Designing a nanobody against a Nocardia CopG family regulator

The target is a CopG family transcriptional regulator from Nocardia.

Target sequence: MALIEIEDLPASTADVLGRRARAAGMPVVAYIRRELTALAGRRVPIDTVVEFLDAERPDQPGPEIDSDAMVLLNTYDLPADAWSMLARRAAATGLPLSDYVRQELITLARRSTIDDLVQEFREAKQQDPSLDIDLDAIVSAIRSVRGQ

Starting nanobody, numbered sequentially along the chain: DVQLVESGGGLVQPGGSLRLSCAASGFTSSIFKEGWFRQAPGKEREFIGAIQVRSGSTYYAISERGRFTISRDNSKNTLYLQMNSLRPEDTAVYYCAAAARRLLSSGRLIIQVYWGQGTLVTVSS

In silico complex, binder last:
């Protein structure tokens, strides 16, 4: 059984994503599906290029679904709109879809553990604004303990 | 290989006008779409609008007040951005972009986006 079906994914990236999946109480495949779906739903800088290209689609075929992309499609079972958005971003970047996804997972894994904790507190405050969360104090406390 | 060179940027007073140019050279026959972007200090790059090279059809992503007009001289392979009624918030580096069809050595046909180096427009009293 392959834990992550992405060719040439660094072992350090796979380890970080596996640890985060375990911390979230889910299989790594489900964790990556969630993160890729969330990525597709957020505005990112490349979307200005996607808009430029989408203004009128070229007569060229869309991104070919090669064997690597078929593995990703079968493994993660992303919603169709999420898949379509990631494919358009890959094209705007000039990368095959599999390479684009690998690059984004590497980027996701590079966020520090402190950033992960801060993001969790930020999301908790958004869901329940009555929580007394001082994000700056939390970041300072965590960095002081870890020597950052 | 496609090369893009912007010109026409500079300092202008509020309410003024500028016309930016973007000259394309190299394999220009592969270009099917061109457009303008801008990036203000501390902000992300913003798409302004595009033109289909063959048809001349234009699309604008920013305000519909009609202050900006995109045109192209196909005989000179030159893209233009006419900016009128300029405001301080229009201060930015302006980039032209070209989308071209490119055949990779693998046999895969992709769209490659080429960028100019940008031209600075400053709108200030």
């Amino acid at each position: 059984m392959a834990l992550i079906e992405i060719e040439d994914l660094p072992a350090s990236t796979a380890d970080v994503l596996g640890r985060r999946a375990r911390a979230a109480g889910m299989p790594v495949v489900a964790y990556i599906r969630r993160e890729l779906t969330a990525l597709a739903g957020r505005r990112v800088p490349i979307d200005t290029v996607v808009e430029f290209l989408d203004a009128e689609r070229p007569d060229q075929p869309g991104p070919e679904i090669d064997s690597d992309a078929m593995v990703l499609l079968n493994t993660y079972d992303l919603p169709a709109d999420a898949w379509s958005m990631l494919a358009r971003r890959a094209a705007a970047t000039g990368l095959p879809l599999s390479d684009y996804v690998r690059q984004e997972l590497i980027t996701l894994a590079r966020r520090s553990t402190i950033d992960d904790l801060v993001q969790e507190f930020r999301e908790a405050k958004q869901q329940d604004p009555s929580l007394d969360i001082d994000l700056d104090a939390i970041v300072s406390a965590i960095r002081s303990v870890r020597g950052q | 290989d496609v090369q893009l060179v912007e010109s026409g940027g500079g300092l202008v007073q509020p309410g003024g006008s500028l016309r930016l140019s973007c000259a394309a050279s190299g394999f220009t026959s592969s270009i099917f779409k061109e457009g303008w972007f801008r990036q203000a200090p501390g902000k992300e790059r913003e798409f302004i609008g595009a033109i289909q090279v063959r048809s001349g059809s234009t699309y604008y992503a920013i305000s519909e007040r009609g202050r900006f007009t995109i045109s192209r001289d196909n005989s000179k392979n030159t893209l233009y951005l006419q900016m009128n009624s300029l405001r301080p918030e229009d201060t930015a580096v302006y980039y032209c972009a070209a989308a071209a069809r490119r055949l990779l050595s693998s046999g895969r046909l992709i769209i490659q986006v080429y960028w100019g180096q940008g031209t600075l427009v400053t709108v200030s009293s």

Nothing here has been assayed; every structure and every effect on binding is a model's prediction.

Is binding to the target lower or higher after the nanobody substitution Arg101Tyr?

Prediction: Neither; essentially the same. In CDR3, Arg101 has no stable partner, whereas tyrosine rests against target Pro61. Binder Tyr59 also gains a hydrogen bond to target Glu51. These additions bring no clear benefit, so the starting sequence remains the working design.

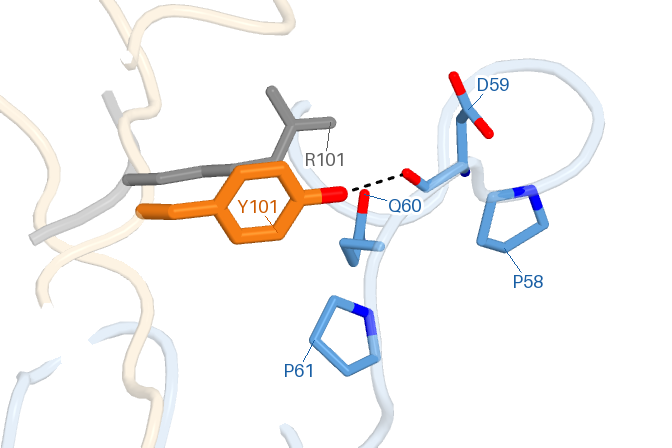
Arg101Tyr near target Pro58 to Pro61, with the old side chain gray, the new one orange and target residues blue. Dashes in these pictures mark polar contacts in a single prediction; some don't hold up in repeat predictions, and the text doesn't count them.

What is your call on Gly35Asn: keep, cut, or indifferent?

Prediction: Cut; modelled binding worsens sharply. Gly35 in CDR1 just grazes target Phe52, and with asparagine the nanobody cannot be placed reliably. Glycine's lack of a side chain may leave room for the target's ring.

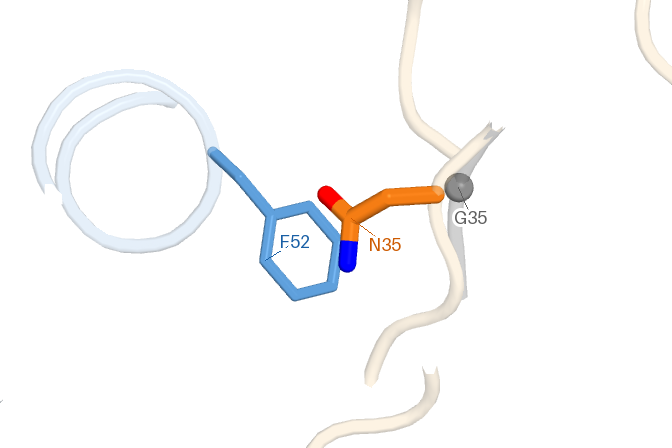
Gly35Asn overlaid on the working design's pose, with target Phe52.

What does Leu109Ser/Val113Tyr do to target engagement?

Prediction: Probably much weaker engagement. In CDR3, Leu109 makes no lasting contact, while Val113 lies against target Phe52 and Leu53. The candidate has no dependable binding arrangement. Tyrosine may crowd that hydrophobic patch, but the two substitutions cannot be judged separately.

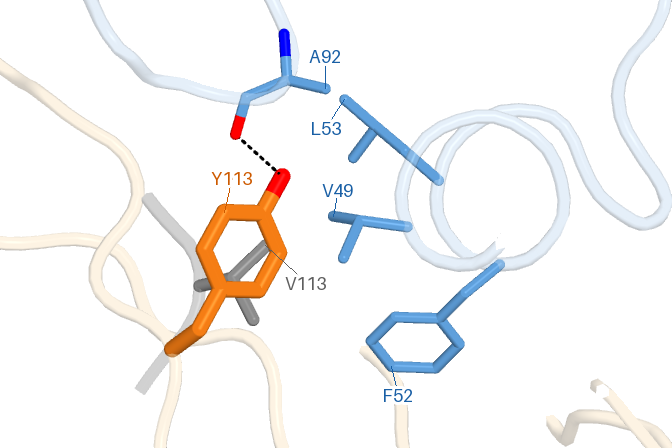
Val113Tyr with target Val49, Phe52, Leu53 and Ala92.

Would the Glu34Thr candidate bind less well than the working design?

Prediction: No, about as well. Both residues at this CDR1 position only brush target Phe52, suggesting that the charge matters little here. Glu34 stays.

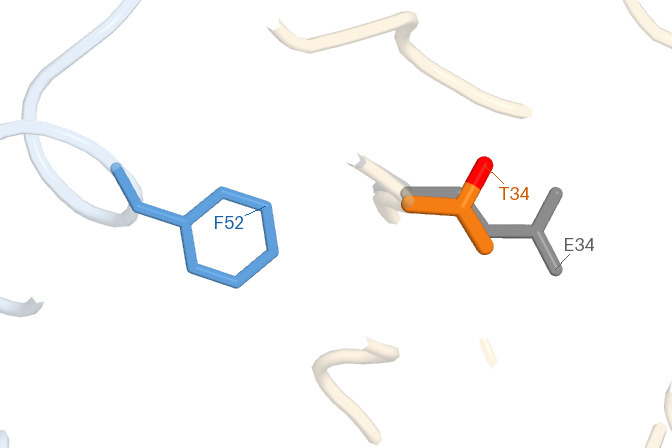
Glu34Thr beside target Phe52.

Is binding lower or higher after Gln52Asn/Arg108Leu?

Prediction: Higher. In CDR2, Gln52 lies against target Glu56 and hydrogen-bonds to its side chain and backbone; the shorter asparagine hardly reaches it. In CDR3, Arg108 gives up a salt bridge to target Asp66, and leucine packs against that residue and target Pro96. Nonpolar packing may outweigh polar bonds that compete with water, though neither substitution is tested alone. Both enter the working design.

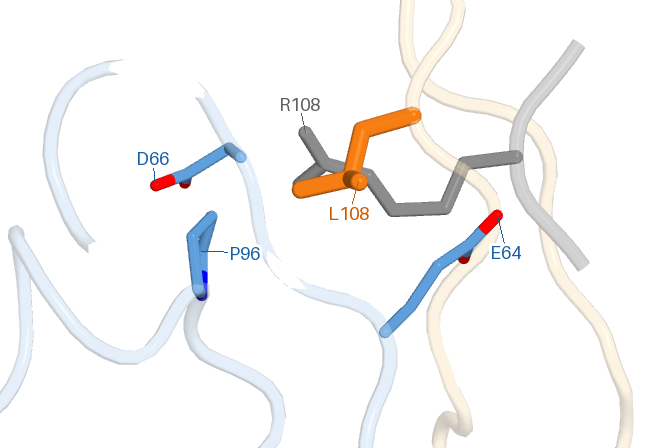
Arg108Leu with target Glu64, Asp66 and Pro96.

Is Lys33Leu/Ala97Val one to keep, cut, or regard with indifference?

Prediction: Cut; computed binding is far worse, and no trustworthy pose emerges. Lys33 in CDR1 hydrogen-bonds to the backbone of target Phe52, Leu53 and Ala55, which a leucine side chain cannot do. Ala97 in CDR3 already touches target Phe52, so valine may crowd it. Either change could be responsible.

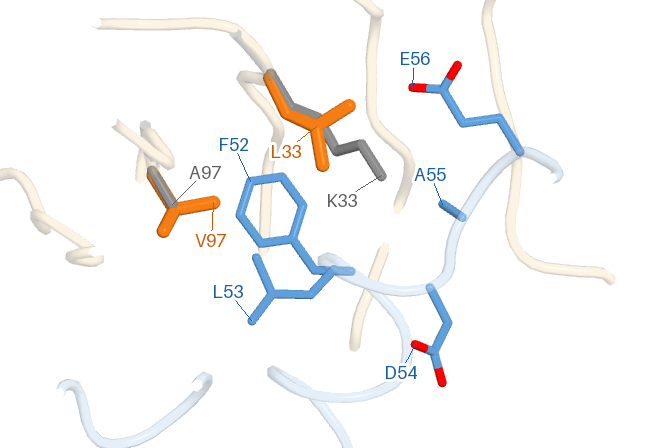
Lys33Leu/Ala97Val overlaid on the working design's pose, with target Phe52 to Glu56.

What follows from Tyr59Phe for target engagement?

Prediction: Probably no change. Either ring at this CDR2 position sits against target Ala55, so the hydroxyl appears dispensable. The working design retains tyrosine.

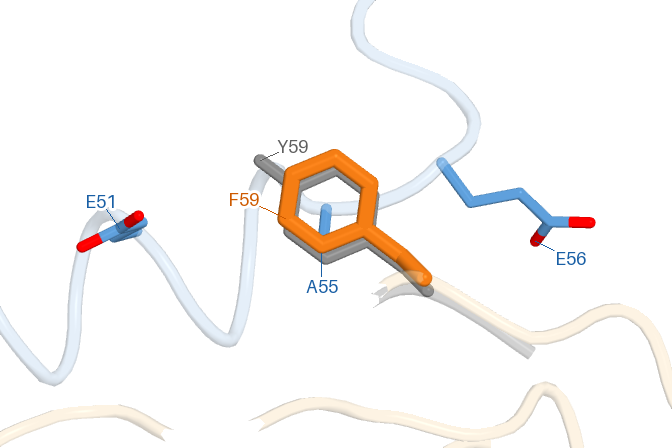
Tyr59Phe with target Glu51, Ala55 and Glu56.

Would Gly35His bind less well than the working design?

Prediction: Yes, far less well. Glycine's light touch on target Phe52 gives way to a complex with no reliable geometry. The histidine ring plausibly competes for the space the phenylalanine needs.

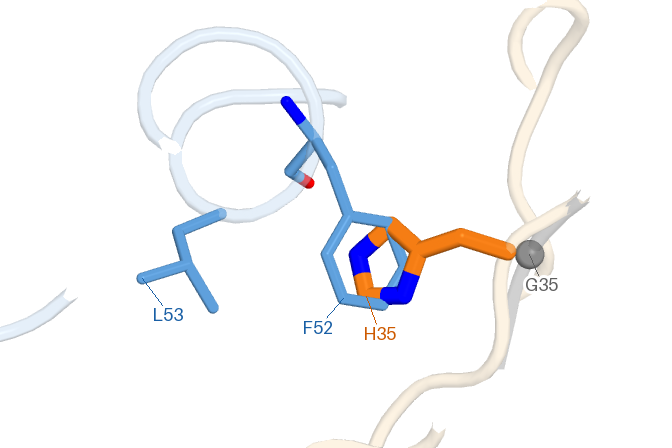
Gly35His overlaid on the working design's pose, with target Phe52 and Leu53.

Does binding fall or rise with Gly35Trp?

Prediction: It falls steeply, and no convincing pose is found. Aromatic rings can stack well, but only if they fit. Where even glycine reaches target Phe52, tryptophan probably does not.

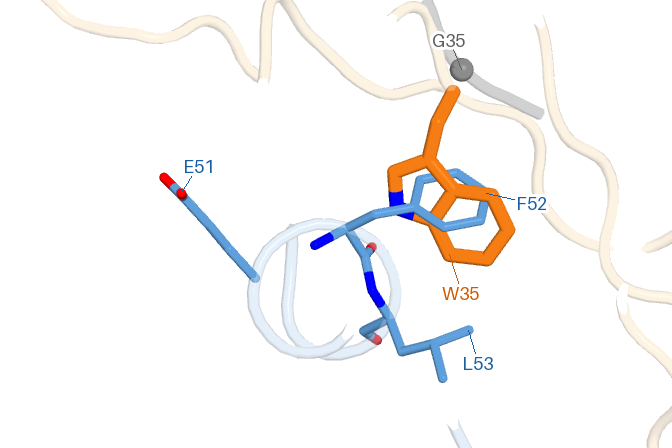
Gly35Trp overlaid on the working design's pose, with target Glu51, Phe52 and Leu53.

What is your call on Gly35Ala/Ala99Ile: keep, cut, or indifferent?

Prediction: Cut; expected binding is much poorer. Binder Gly35 borders target Phe52, and Ala99 in CDR3 packs against it. With both enlarged, the nanobody's placement becomes uncertain. Crowding is again a likely cause, although this pair does not show whether alanine alone is tolerated at position 35.

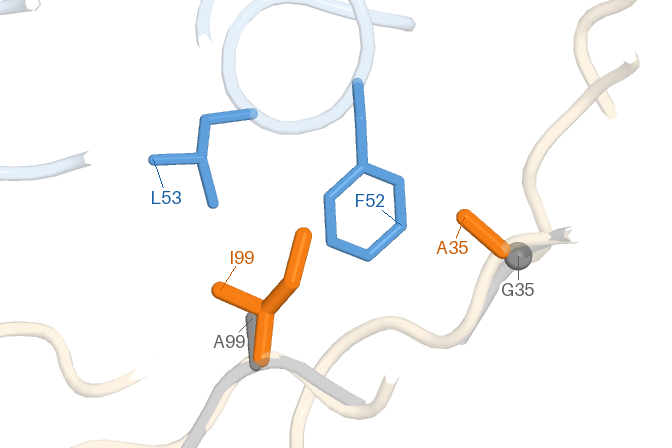
Gly35Ala/Ala99Ile overlaid on the working design's pose, with target Phe52 and Leu53.

How does Ala99Glu affect target engagement?

Prediction: Probably much weaker engagement. Alanine offers target Phe52 a small nonpolar surface, while the glutamate candidate yields no credible pose. Extra bulk and the cost of burying a charge could both contribute.

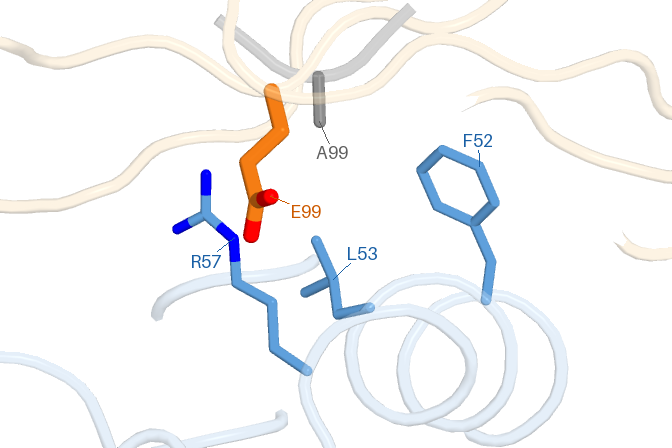
Ala99Glu with target Phe52, Leu53 and Arg57.

Would the Ile111Trp candidate bind less well than the working design?

Prediction: No, it is expected to bind better. Ile111 in CDR3 only skims target Leu53, Ala91 and Gly94. Tryptophan packs against target Leu53, Gly62 and Pro63 and hydrogen-bonds to the backbone of Pro61. Its broad ring and NH donor seem to suit an underfilled space beside this target loop.

Elsewhere, binder Phe32 and Arg101 gain contacts with target Gln60, and binder Leu109 forms a backbone-to-backbone hydrogen bond with target Glu64. Trp111 joins the working design.

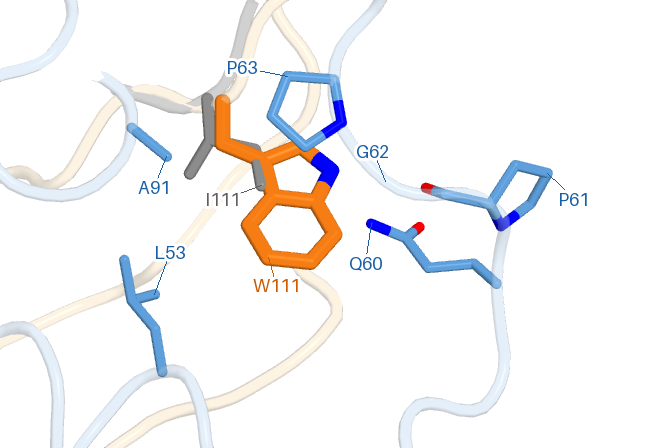
Ile111Trp with target Leu53, Gln60 to Pro63, and Ala91.

Is binding lower or higher after Leu104Arg/Val113Thr?

Prediction: Much lower. CDR3 position 104 meets target Pro96 as either leucine or arginine, but valine's packing against target Phe52 and Leu53 dwindles to glancing contact with threonine. A hydroxyl may suit this hydrophobic patch poorly, though the new arginine could also carry a cost.

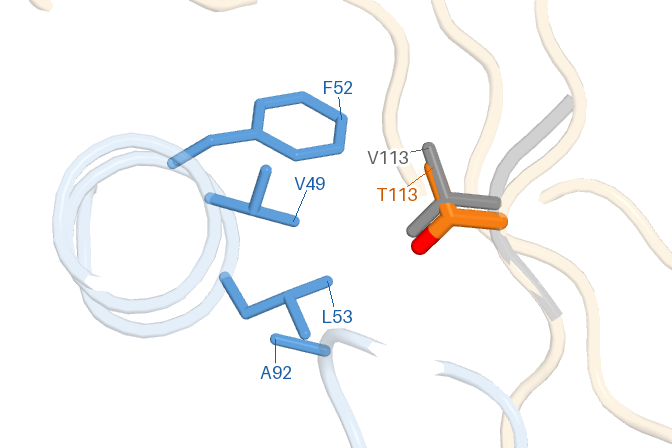
Val113Thr with target Val49, Phe52, Leu53 and Ala92.

Keep, cut, or indifferent: where does Ala97Ile belong?

Prediction: Cut; modelled binding deteriorates greatly. Alanine fits against target Phe52, whereas isoleucine leaves the complex without a reliable pose. Both are nonpolar, so size is the likely problem.

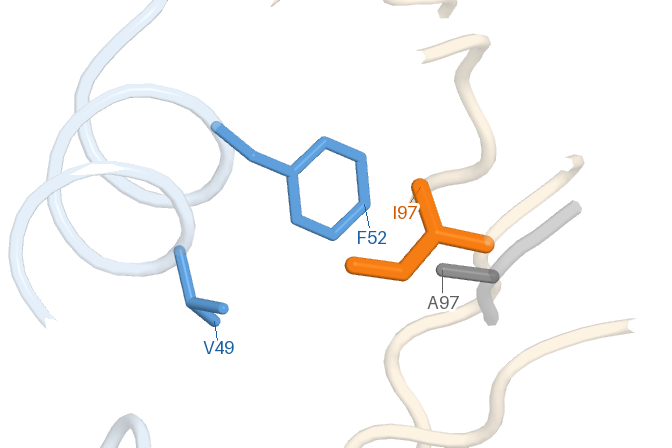
Ala97Ile with target Val49 and Phe52.

What is the consequence of Leu108Arg/Val113Ile for target engagement?

Prediction: Probably far weaker engagement. Binder Leu108 contacts target Glu64, Asp66 and Pro96; arginine keeps only Pro96 and does not recover its earlier salt bridge. Isoleucine at 113, although larger than valine, makes only faint contact with target Phe52 and Leu53. Binder Ala97 also loses target Phe52, and the contacts with target Gln60 disappear. The fit seems to shift, but neither substitution can be singled out.

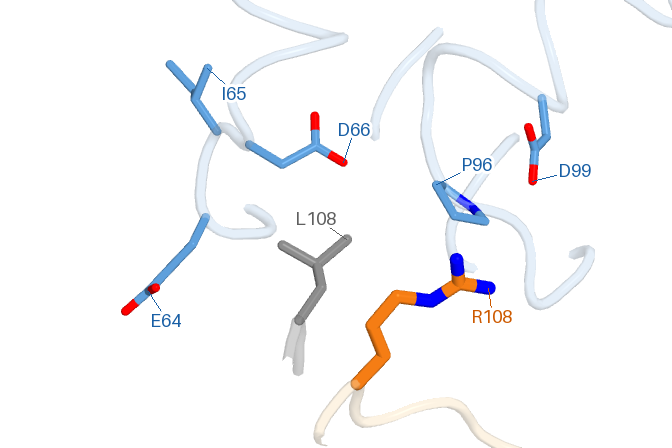
Leu108Arg with target Glu64 to Asp66, Pro96 and Asp99.

Would Leu109Thr bind less well than the working design?

Prediction: No, about as well. Both residues touch target Glu64 and hydrogen-bond to it through their backbone, which may explain why this CDR3 side chain can change. Binder Phe47 gains contact with target Ala55 without evident benefit, and Leu109 stays.

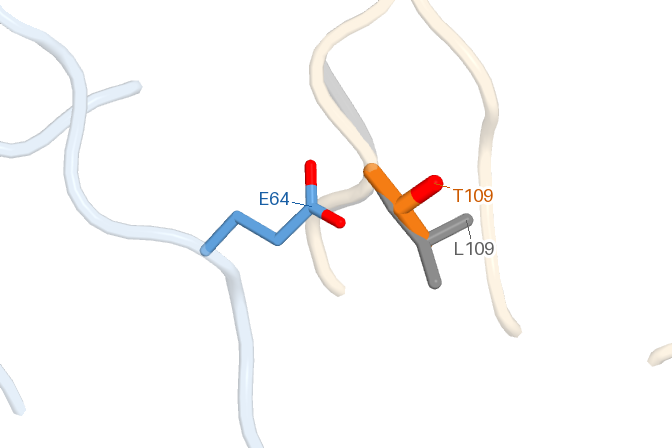
Leu109Thr beside target Glu64.

Is binding lower or higher after Thr58Ser?

Prediction: Much lower. Thr58 in CDR2 scarcely reaches target Glu56, and serine has no persistent contact. Binder Phe32, Ser57 and Val113 lose their packing against target Gln60, Glu56 and Leu53, respectively, while binder Lys33 and Phe47 gain packing against target Leu53 and Ala55. The effect may be indirect, since the contacts at position 58 do not explain so large a drop.

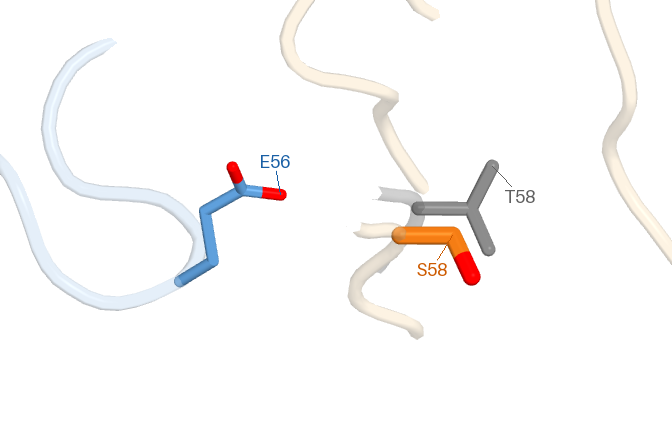
Thr58Ser beside target Glu56.

What is your call on Ala50Thr: keep, cut, or indifferent?

Prediction: Keep; computed binding improves. Both residues at this CDR2 position lie against target Phe52. Binder Phe47 gains contact with target Ala55, while binder Ser57 loses target Glu56. Threonine may fill the space more snugly, but the contacts leave the reason open. It enters the working design.

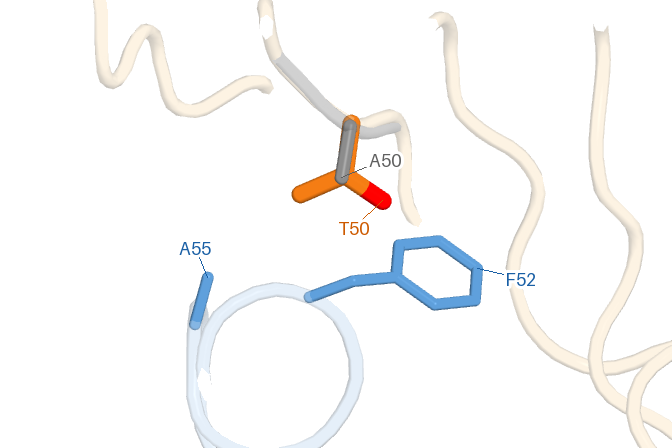
Ala50Thr with target Phe52 and Ala55.

The best design overall carries Ala50Thr/Gln52Asn/Arg108Leu/Ile111Trp. It is predicted to bind far better than the start, with a confidently modelled interface.

Final sequence: DVQLVESGGGLVQPGGSLRLSCAASGFTSSIFKEGWFRQAPGKEREFIGTINVRSGSTYYAISERGRFTISRDNSKNTLYLQMNSLRPEDTAVYYCAAAARRLLSSGLLIWQVYWGQGTLVTVSS

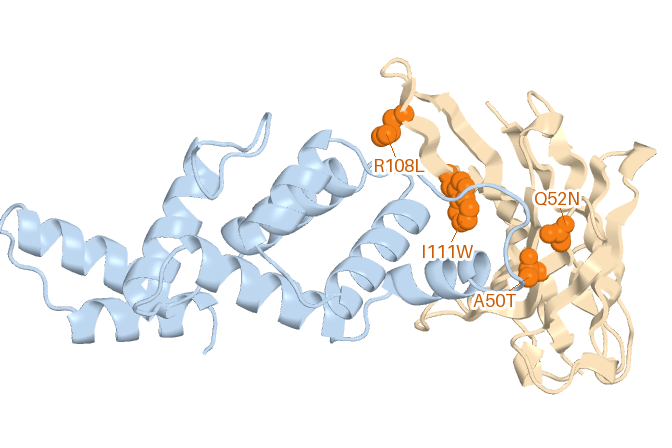
The whole final complex, with the target pale blue, the binder pale orange and side chains that differ from the start as orange spheres.

The predictions favor a close-fitting pocket around target Phe52. On the binder, that means small residues at Gly35, Ala97 and Ala99, threonine at 50, valine at 113, and the framework aromatics Phe37, Phe47 and Trp115 along the same target helix. Binder Lys33 donates hydrogen bonds to the target backbone and binder Glu44 pairs with target Arg43, although the framework contacts are never tested by substitution.

Beyond the pocket, the predictions favor tryptophan at 111 against the target loop from Pro61 to Pro63. The best design also sets Leu104 and Leu108 against target Pro96, though their support comes only from paired substitutions, and bonds to target Glu64 through the backbone at 109. Binder positions 34, 59, 101 and 109 tolerate the single substitutions tried. The predictions argue against adding bulk at 35, 97 or 99 and against trimming Thr58 to serine, and they suggest caution in replacing Lys33 or Val113.